Designing a minibinder against YdeE

The target is the putative transcriptional regulator YdeE from Granulicella aggregans.

Target sequence: MSYELNELPGMTVMGIHTRLSNAELNKLGDLWRRFHAMGDHKIVEARLNDMHCCVYCEYEGDHTQPYTVVIGCEVAEGTPAVEGMKAVRIEAGKFAVYKRPYERPNPVFATWEEIWATPSEDLDRSYQADFDRYGAAEGITVNVGVR

Starting binder sequence: MTLEEKRRLVREAAERGEEALKELARRAVEASRRGNTDARQLLGQFAYFEGYPDLIAEVEREVAAR

The predicted pose of the binder on its target:
């Protein structure tokens, strides 16, 4: 089973960040290590809830070119960015939503490998913003912006 | 070491048991503090790709407190 199409509300995420490409995925691992070592969701004092998100945004093109990653928490729109952090807006819109259980190894990366292998005819990605959401009792979601 | 080889190393330690996994994590943290790039990248495997964020965060704090 691949995904369900859903309309999602917009949200603003503030967190630590890096710029990377898929040739540099060790930078993603390093960003996650930093997030956990610094205190997870607790590093975002202005957070609206204790869930956290990994946001992929500011694409130079498709997933084969550089993009920005932000790991953090939802904040109110317009919240000033804390030093060392970036606030990004995910606009309301249509998403392909993949639901995954909490398990080891982390199923999220394998989900992204599936997404990258999916032809555009079957998944018309917008390359505006995508996000993984963690902390809900029912599991993880991977949310891919679509046209 | 490749990304996949690092992932396999963590999985093999986990199969041997929690003590082996913690020992691998501890050695990786210590080597990373000495500038070993492969060890630093291995910490990312624990944190994200293999899904042991609590373990690696705990070990990092323990080593830093010494």
């Amino acid at each position: 089973m691949s995904y369900e199409l859903n309309e999602l509300p917009g949200m603003t995420v503030m967190g630590i960040h890096t710029r990377l490409s898929n040739a540099e995925l060790n930078k993603l691992g390093d960003l996650w290590r930093r997030f956990h070592a610094m205190g997870d969701h607790k590093i975002v004092e202005a957070r609206l809830n204790d869930m956290h998100c990994c946001v992929y945004c500011e694409y130079e093109g498709d997933h084969t070119q550089p993009y920005t990653v932000v790991i953090g928490c939802e904040v109110a729109e317009g919240t000033p960015a804390v030093e060392g952090m970036k606030a990004v807006r995910i606009e309301a819109g249509k998403f392909a939503v993949y639901k995954r259980p909490y398990e080891r190894p982390n199923p999220v990366f394998a989900t992204w490998e599936e997404i990258w292998a999916t032809p555009s005819e079957d998944l018309d990605r917008s390359y505006q913003a995508d996000f993984d959401r963690y902390g809900a009792a029912e599991g993880i979601t991977v949310n891919v912006g679509v046209r | 070491m490749t990304l996949e080889e690092k992932r396999r190393l963590v999985r093999e330690a986990a199969e041997r048991g929690e003590e082996a996994l913690k020992e691998l994590a501890r050695r990786a943290v210590e080597a990373s503090r000495r500038g070993n790039t492969d060890a630093r990248q291995l910490l990312g495997q624990f944190a994200y790709f293999e899904g042991y964020p609590d373990l690696i965060a705990e070990v990092e704090r323990e080593v830093a407190a010494r």

Every structure and binding outcome here comes from a model, and none has been measured.

1. The first design makes Q41D+P53M in the starting binder. Gln41, in helix 3, packs on target Asn26, and Pro53, in helix 4, on target His36. In silico, affinity declines. The model cannot place the variant reliably, so contacts offer no explanation. The parent sequence, meaning the best design so far, stays unchanged.

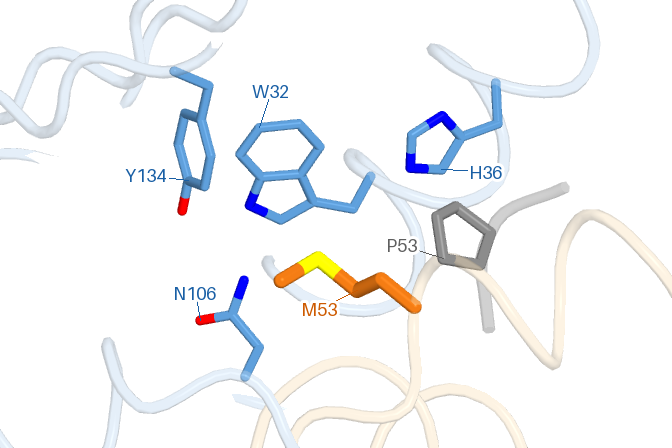
P53M with target Trp32, His36, Asn106 and Tyr134, showing the old side chain in gray, the new in orange and target residues in blue. These views use one predicted model apiece and draw its polar contacts as dashes; some don't hold up in repeat predictions, and the text doesn't count them.

2. L43V+E60Q alters two partners of target Arg33: Leu43 in helix 3 packs against it, and Glu60 in helix 4 forms a salt bridge. According to the prediction, the binder becomes far worse at holding the target. No reliable pose emerges. Shortening one side chain and neutralizing the other may leave the arginine poorly held.

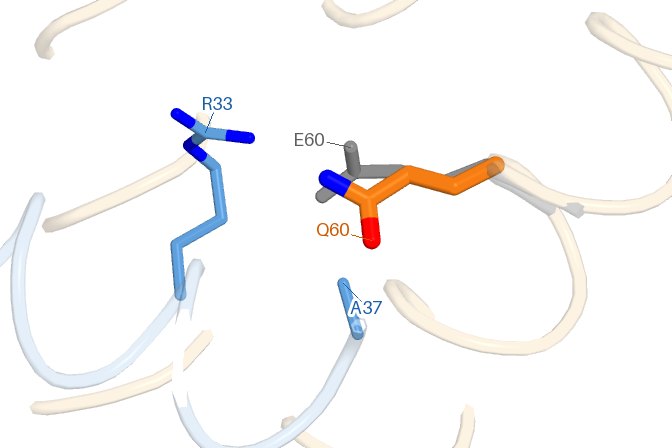
E60Q overlaid on the parent's pose, with target Arg33 and Ala37.

3. Q45V+F49L changes helix 3, where Gln45 grazes target Asn26, and Phe49 packs on target Phe109 and shares a backbone hydrogen bond with Asn106. The binder is expected to bind better, and this becomes the parent sequence. Val45 packs on target Asn26, and Leu49 on Leu25 and Phe109. Binder Arg7 gains packing on target Phe109 and a salt bridge to Glu113, while binder Glu18 pairs with target Arg104. Binder Tyr48 and Gly51 lose hydrogen bonds to target Asn106 and Arg104, respectively, and Pro53 leaves target His36. Together, the aliphatic side chains seem to seat the binder more favorably.

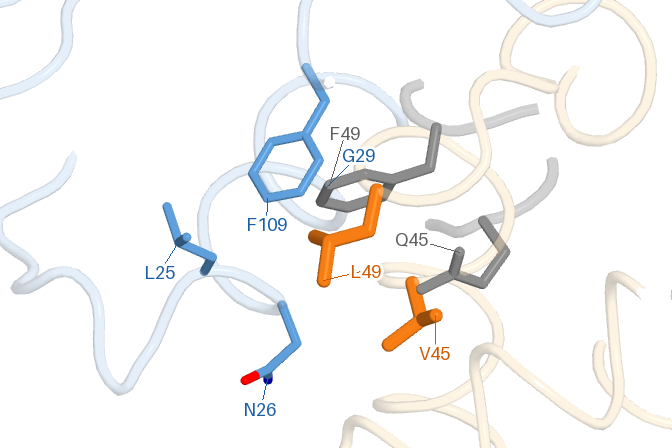
Q45V+F49L with target Leu25, Asn26, Gly29 and Phe109.

4. L43T+P53L replaces the leucine packed on target Arg33 and a proline that now only brushes target Asn106. This design falls far below the parent sequence in predicted binding. Its placement is uncertain. Threonine is shorter, more polar and less suited to a helix than leucine, though P53L may share the blame.

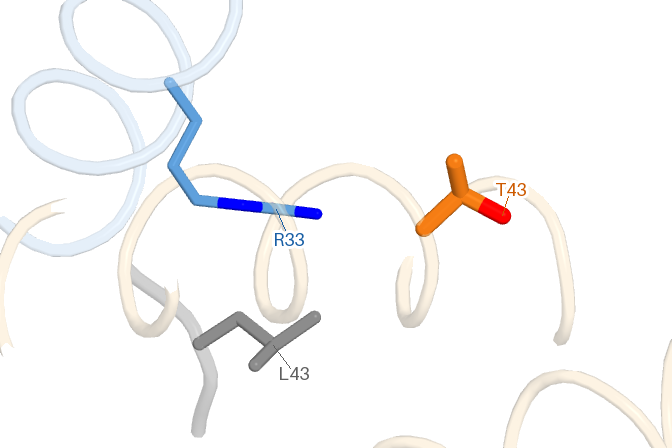
L43T overlaid on the parent's pose, with target Arg33.

5. E50Q+G51T changes the end of helix 3 and the following loop. Glu50 lightly touches target Pro105, and Gly51 now shares a backbone hydrogen bond with target Asn106. The mutations produce a large loss in modelled binding, with no dependable pose. Glycine permits backbone angles that threonine resists, so the turn may be strained.

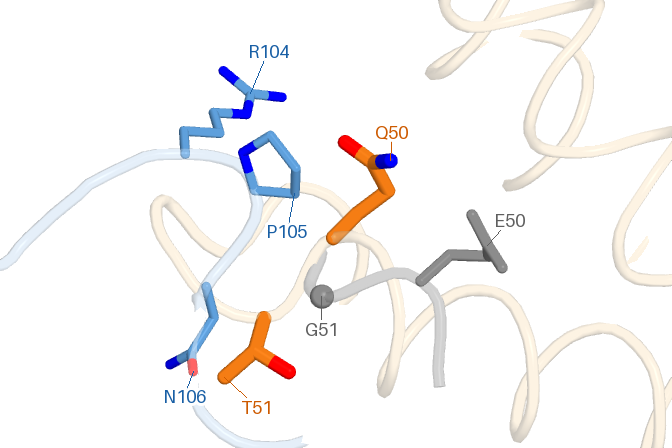
E50Q+G51T overlaid on the parent's pose, with target Arg104, Pro105 and Asn106.

6. L43I+E50I puts isoleucine at two helix 3 positions, one packed on target Arg33 and the other grazing Pro105. Predicted affinity goes down sharply. Ile43 still packs on target Arg33, and Ile50 brushes Pro105 and Asn106, so the contacts do not explain the loss. Branching next to the backbone may suit this helix poorly.

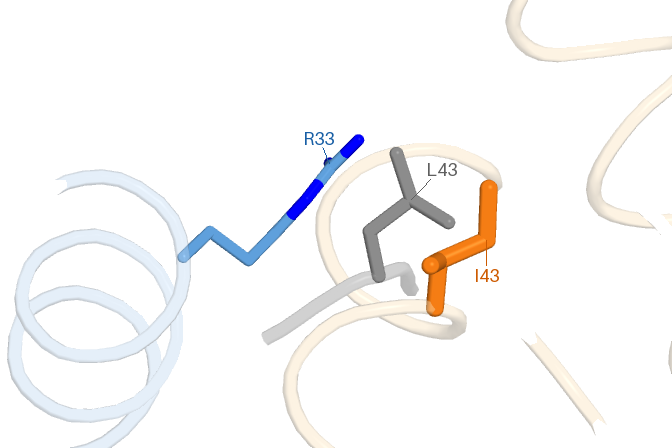
L43I with target Arg33.

7. L3A+A47S replaces Leu3 in helix 1, which grazes target Asn26, and Ala47 in helix 3, which grazes target Arg33. In silico, affinity falls relative to the parent sequence. The binder adopts a different pose, with Ala3 just reaching target Ala137 and Ser47 just reaching Arg104. Even light nonpolar contacts may help position it.

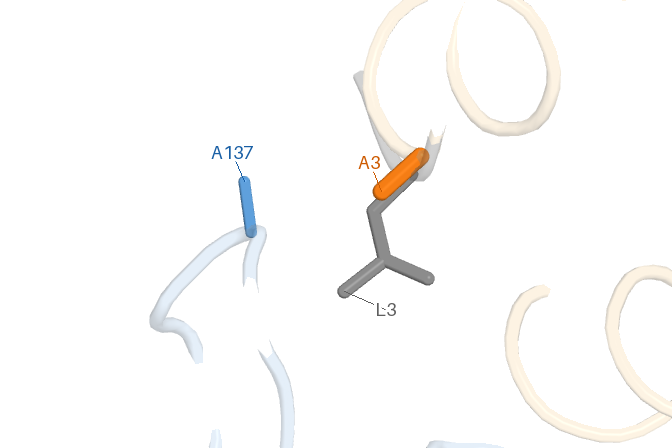
L3A with target Ala137, the parent binder overlaid on the new pose.

8. R40I+E60A removes two salt bridges, from Arg40 in helix 3 to target Asp30 and from Glu60 to target Arg33. According to the prediction, the binder holds the target far less well. The pose shifts: Ile40 only skims target Arg33, Ala60 has no lasting contact, and binder Leu43 loses its packing. The nonpolar replacements apparently cannot make up for the lost charge pairs.

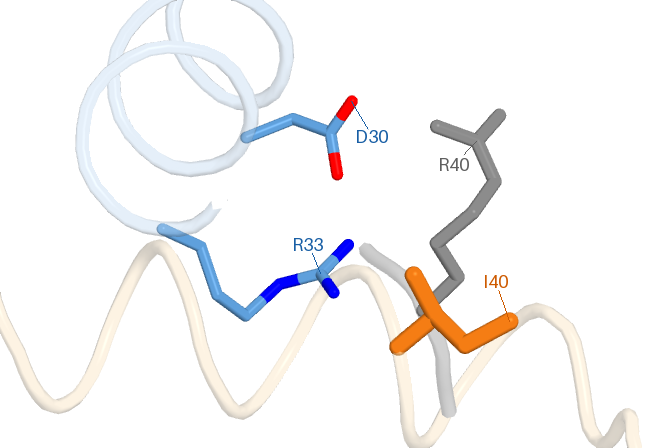
R40I with target Asp30 and Arg33.

9. P53M+E60Q changes helix 4, where Pro53 brushes target Asn106 and Glu60 pairs with target Arg33. The binder is expected to bind better, and this becomes the parent sequence. Met53 packs on target Trp32 and His36, while Gln60 packs on Arg33 and hydrogen-bonds to it. Methionine's long, flexible side chain plausibly reaches rings that proline misses. The tolerance of E60Q here casts suspicion on L43V in design 2.

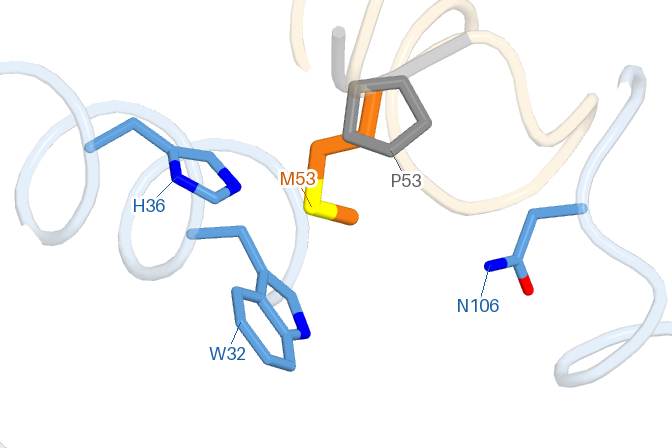
P53M with target Trp32, His36 and Asn106.

10. L3I+L43V replaces two leucines, Leu3, now packed on target Asn26, and Leu43, packed on target Arg33. This design greatly underperforms the parent sequence in predicted binding. The model finds no convincing pose. Another loss involving position 43 suggests that leucine's shape matters there, although L3I may contribute.

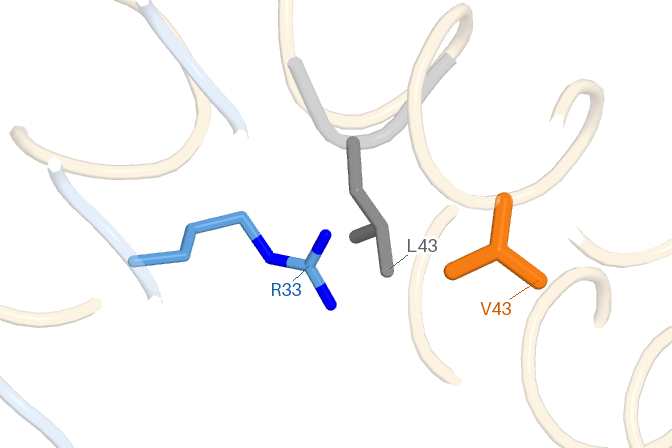
L43V overlaid on the parent's pose, with target Arg33.

11. Q41D+Q60E introduces two acids. Gln41 lightly touches target Asn26, and Gln60 packs on and hydrogen-bonds to target Arg33. The mutations produce a gain in modelled binding, and this becomes the parent sequence. Asp41 hydrogen-bonds to target Asn26, and Glu60 restores the salt bridge, together apparently outweighing Asp41's closeness to the like-charged target Asp30. The binder now carries both mutations of design 1, so their effect seems to depend on Q45V+F49L.

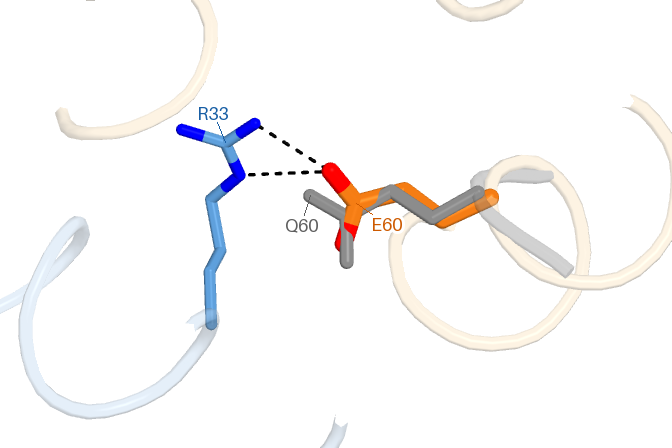
Q60E with target Arg33.

12. Y52L+E60P changes helix 4, where Tyr52 packs on target Arg104 and Pro105, and Glu60 pairs with target Arg33. Predicted affinity drops steeply. No pose is trustworthy. Leucine lacks the flat ring that can lie against arginine and proline, while Pro60 removes the charge and probably distorts the helix.

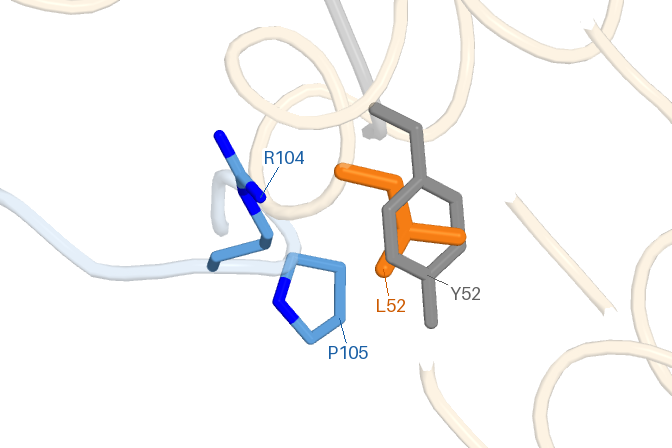
Y52L overlaid on the parent's pose, with target Arg104 and Pro105.

13. L3Q+S32D replaces Leu3, packed on target Asn26, and Ser32 in helix 2, which grazes target Arg33. In silico, affinity is roughly on par with the parent sequence, which is retained. Gln3 brushes target Ala23, Leu25 and Asn26. Asp32 forms a salt bridge to target Arg33, but binder Ala47 stops packing on that arginine, so gains and losses may cancel.

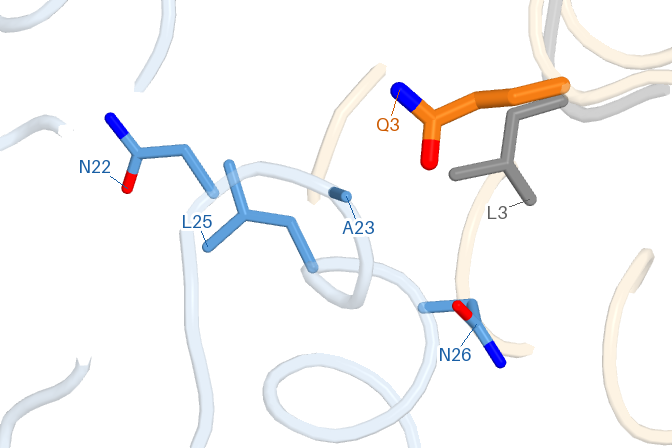
L3Q with target Asn22, Ala23, Leu25 and Asn26.

14. S32D+I56V alters two neighbors of target Arg33: Ser32 touches it lightly, and Ile56 in helix 4 packs against it. According to the prediction, the binder is no better or worse at holding the target. Val56 keeps the packing, suggesting some latitude in size. Asp32 again gains the salt bridge while binder Ala47 loses its contact.

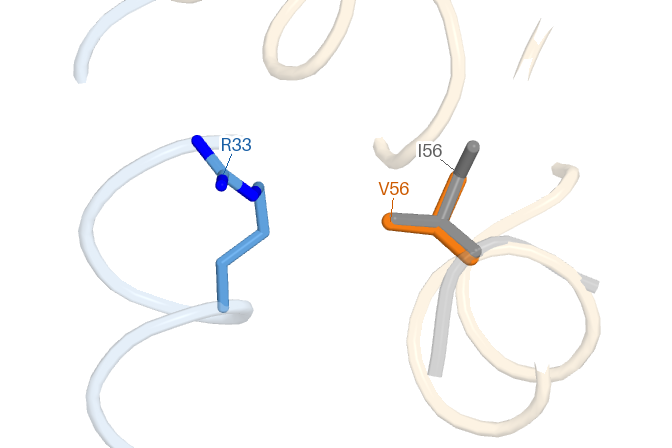
I56V with target Arg33.

15. L3R+Y48V replaces Leu3, packed on target Asn26, and Tyr48 in helix 3, which packs on target Leu28 and Phe109 and hydrogen-bonds to Tyr56. The binder is expected to bind far worse, and cannot be placed with confidence. Valine offers neither tyrosine's reach nor its hydroxyl. Since position 3 accepted glutamine, Y48V is the likelier cause, though the added charge could also matter.

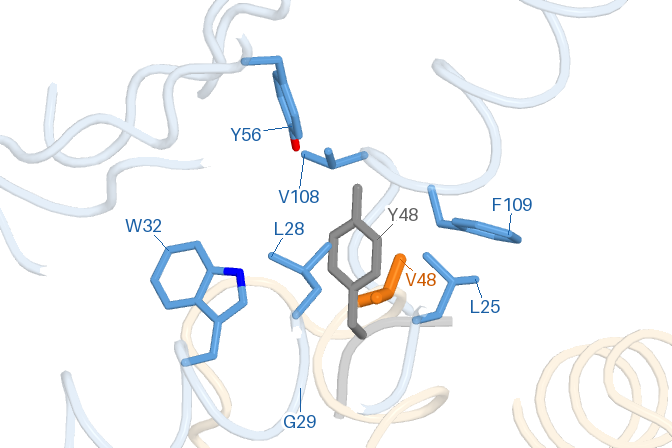
Y48V with target Leu25, Leu28, Gly29, Trp32, Tyr56, Val108 and Phe109.

16. S32D+T37E replaces Ser32, which grazes target Arg33, and Thr37 in helix 3, which has no persistent target contact. This design about matches the parent sequence in predicted binding. Glu37 also stays clear of the target, and Asp32's salt bridge again comes with the loss of binder Ala47's packing. Target Arg33, already paired with binder Glu60, may have little to gain from a second acid.

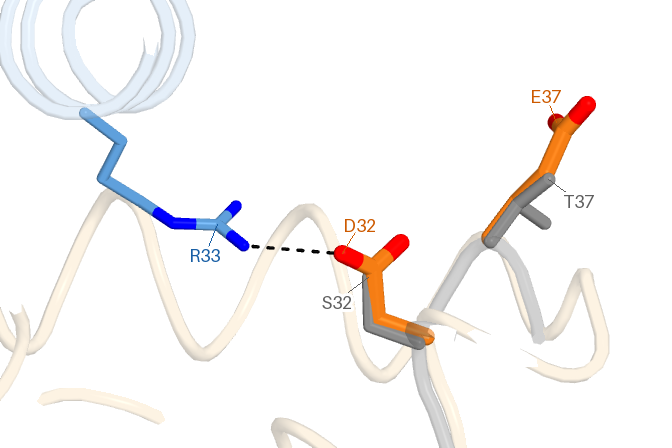
S32D+T37E with target Arg33.

17. L43S+E60K changes the leucine packed on target Arg33 and the glutamate paired with it. The mutations produce a large loss in modelled binding, leaving no reliable pose. Serine offers little packing surface, and lysine would be expected to repel the arginine that glutamate attracts.

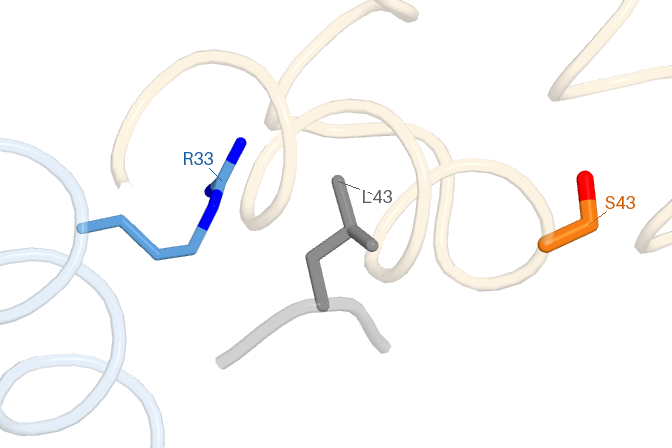
L43S overlaid on the parent's pose, with target Arg33.

18. G51A+D54E replaces the loop glycine, whose backbone hydrogen-bonds to target Asn106, and Asp54 in helix 4, which skims target Arg104. Predicted affinity goes down markedly. Ala51 keeps the bond and packs on target Pro105 and Asn106, and Glu54 still skims Arg104, but binder Arg7 loses its packing on target Phe109. These contacts hardly explain so large a drop. As in design 5, the turn may need glycine.

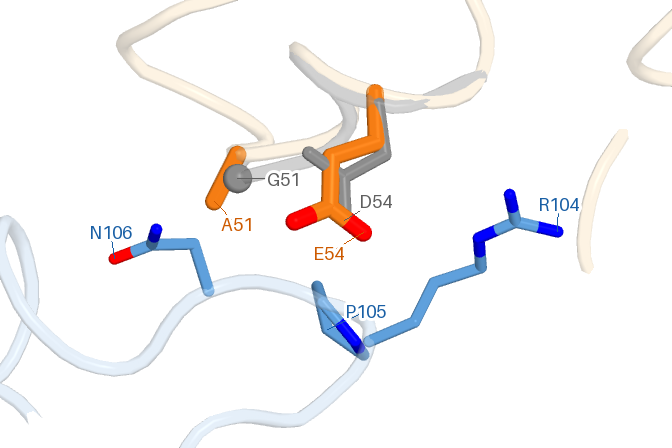
G51A+D54E with target Arg104, Pro105 and Asn106.

19. L49F+Y52K replaces Leu49, packed on target Leu25 and Phe109, and Tyr52, packed on target Arg104 and Pro105. In silico, affinity falls far below that of the parent sequence. Phe49 keeps both contacts and adds target Gly29, but Lys52 makes no lasting contact. Binder Arg40, Asp41 and Tyr48 gain packing on target Asp30, Asn26 and Gly29, respectively, while binder Leu3 loses target Asn26 and binder Arg7 loses Phe109 and Glu113. The bulkier Phe49 may displace helix 1, and lysine is probably unwelcome beside target Arg104.

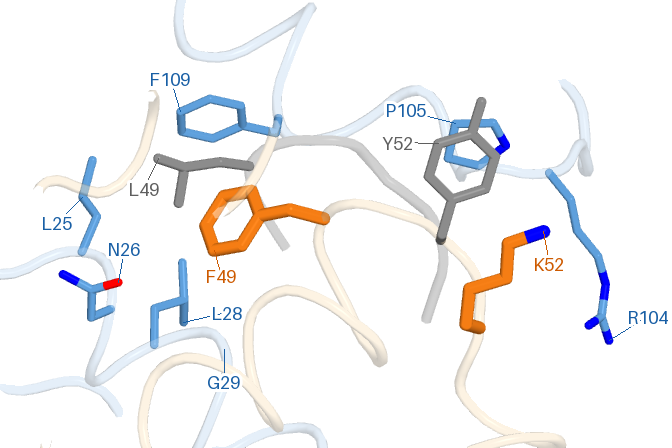
L49F+Y52K with target Leu25, Asn26, Leu28, Gly29, Arg104, Pro105 and Phe109.

The best overall is design 11, which carries Q41D+Q45V+F49L+P53M. It is predicted to bind far better than the starting binder, with a confidently modelled interface.

Final binder sequence: MTLEEKRRLVREAAERGEEALKELARRAVEASRRGNTDARDLLGVFAYLEGYMDLIAEVEREVAAR

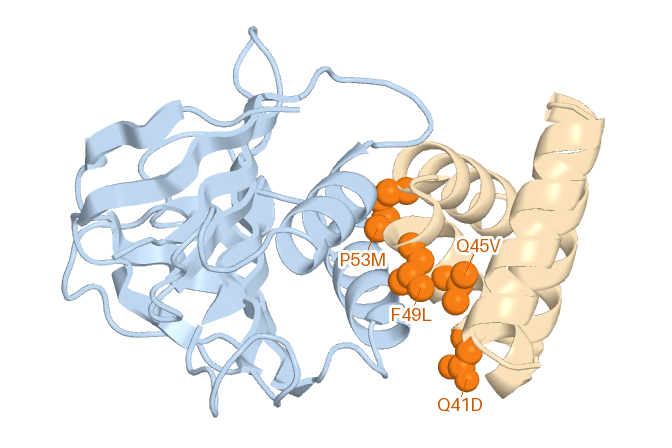
The final complex, with the target in pale blue, the binder in pale orange and side chains that differ from the start as orange spheres.

The predictions favor a binder that covers the target's nonpolar patch and surrounds two of its arginines, although the mutations came in pairs and individual roles are inferred. Target Leu25, Leu28 and Phe109 suit leucine at binder position 49 and tyrosine at 48, which also hydrogen-bonds to target Tyr56. Target Trp32 and His36 suit methionine at 53. Target Arg33 favors packing from binder Leu43, Ala47 and isoleucine or valine at 56, together with glutamate at 60. Target Arg104 takes binder Tyr52 and Leu55 as packing partners and Glu18 and Glu58 as counter-charges. Binder Gly51 presents its backbone to target Asn106, binder Arg7 engages target Phe109 and Glu113, and binder Asp41 and Leu3 meet target Asn26.

The predictions argue against replacing binder Leu43, even with similar side chains, adding a side chain at 51, removing the ring at 48 or 52, placing proline at 60, or putting lysine beside either target arginine. An extra acid at binder position 32 brings no computed benefit, even though it forms a salt bridge.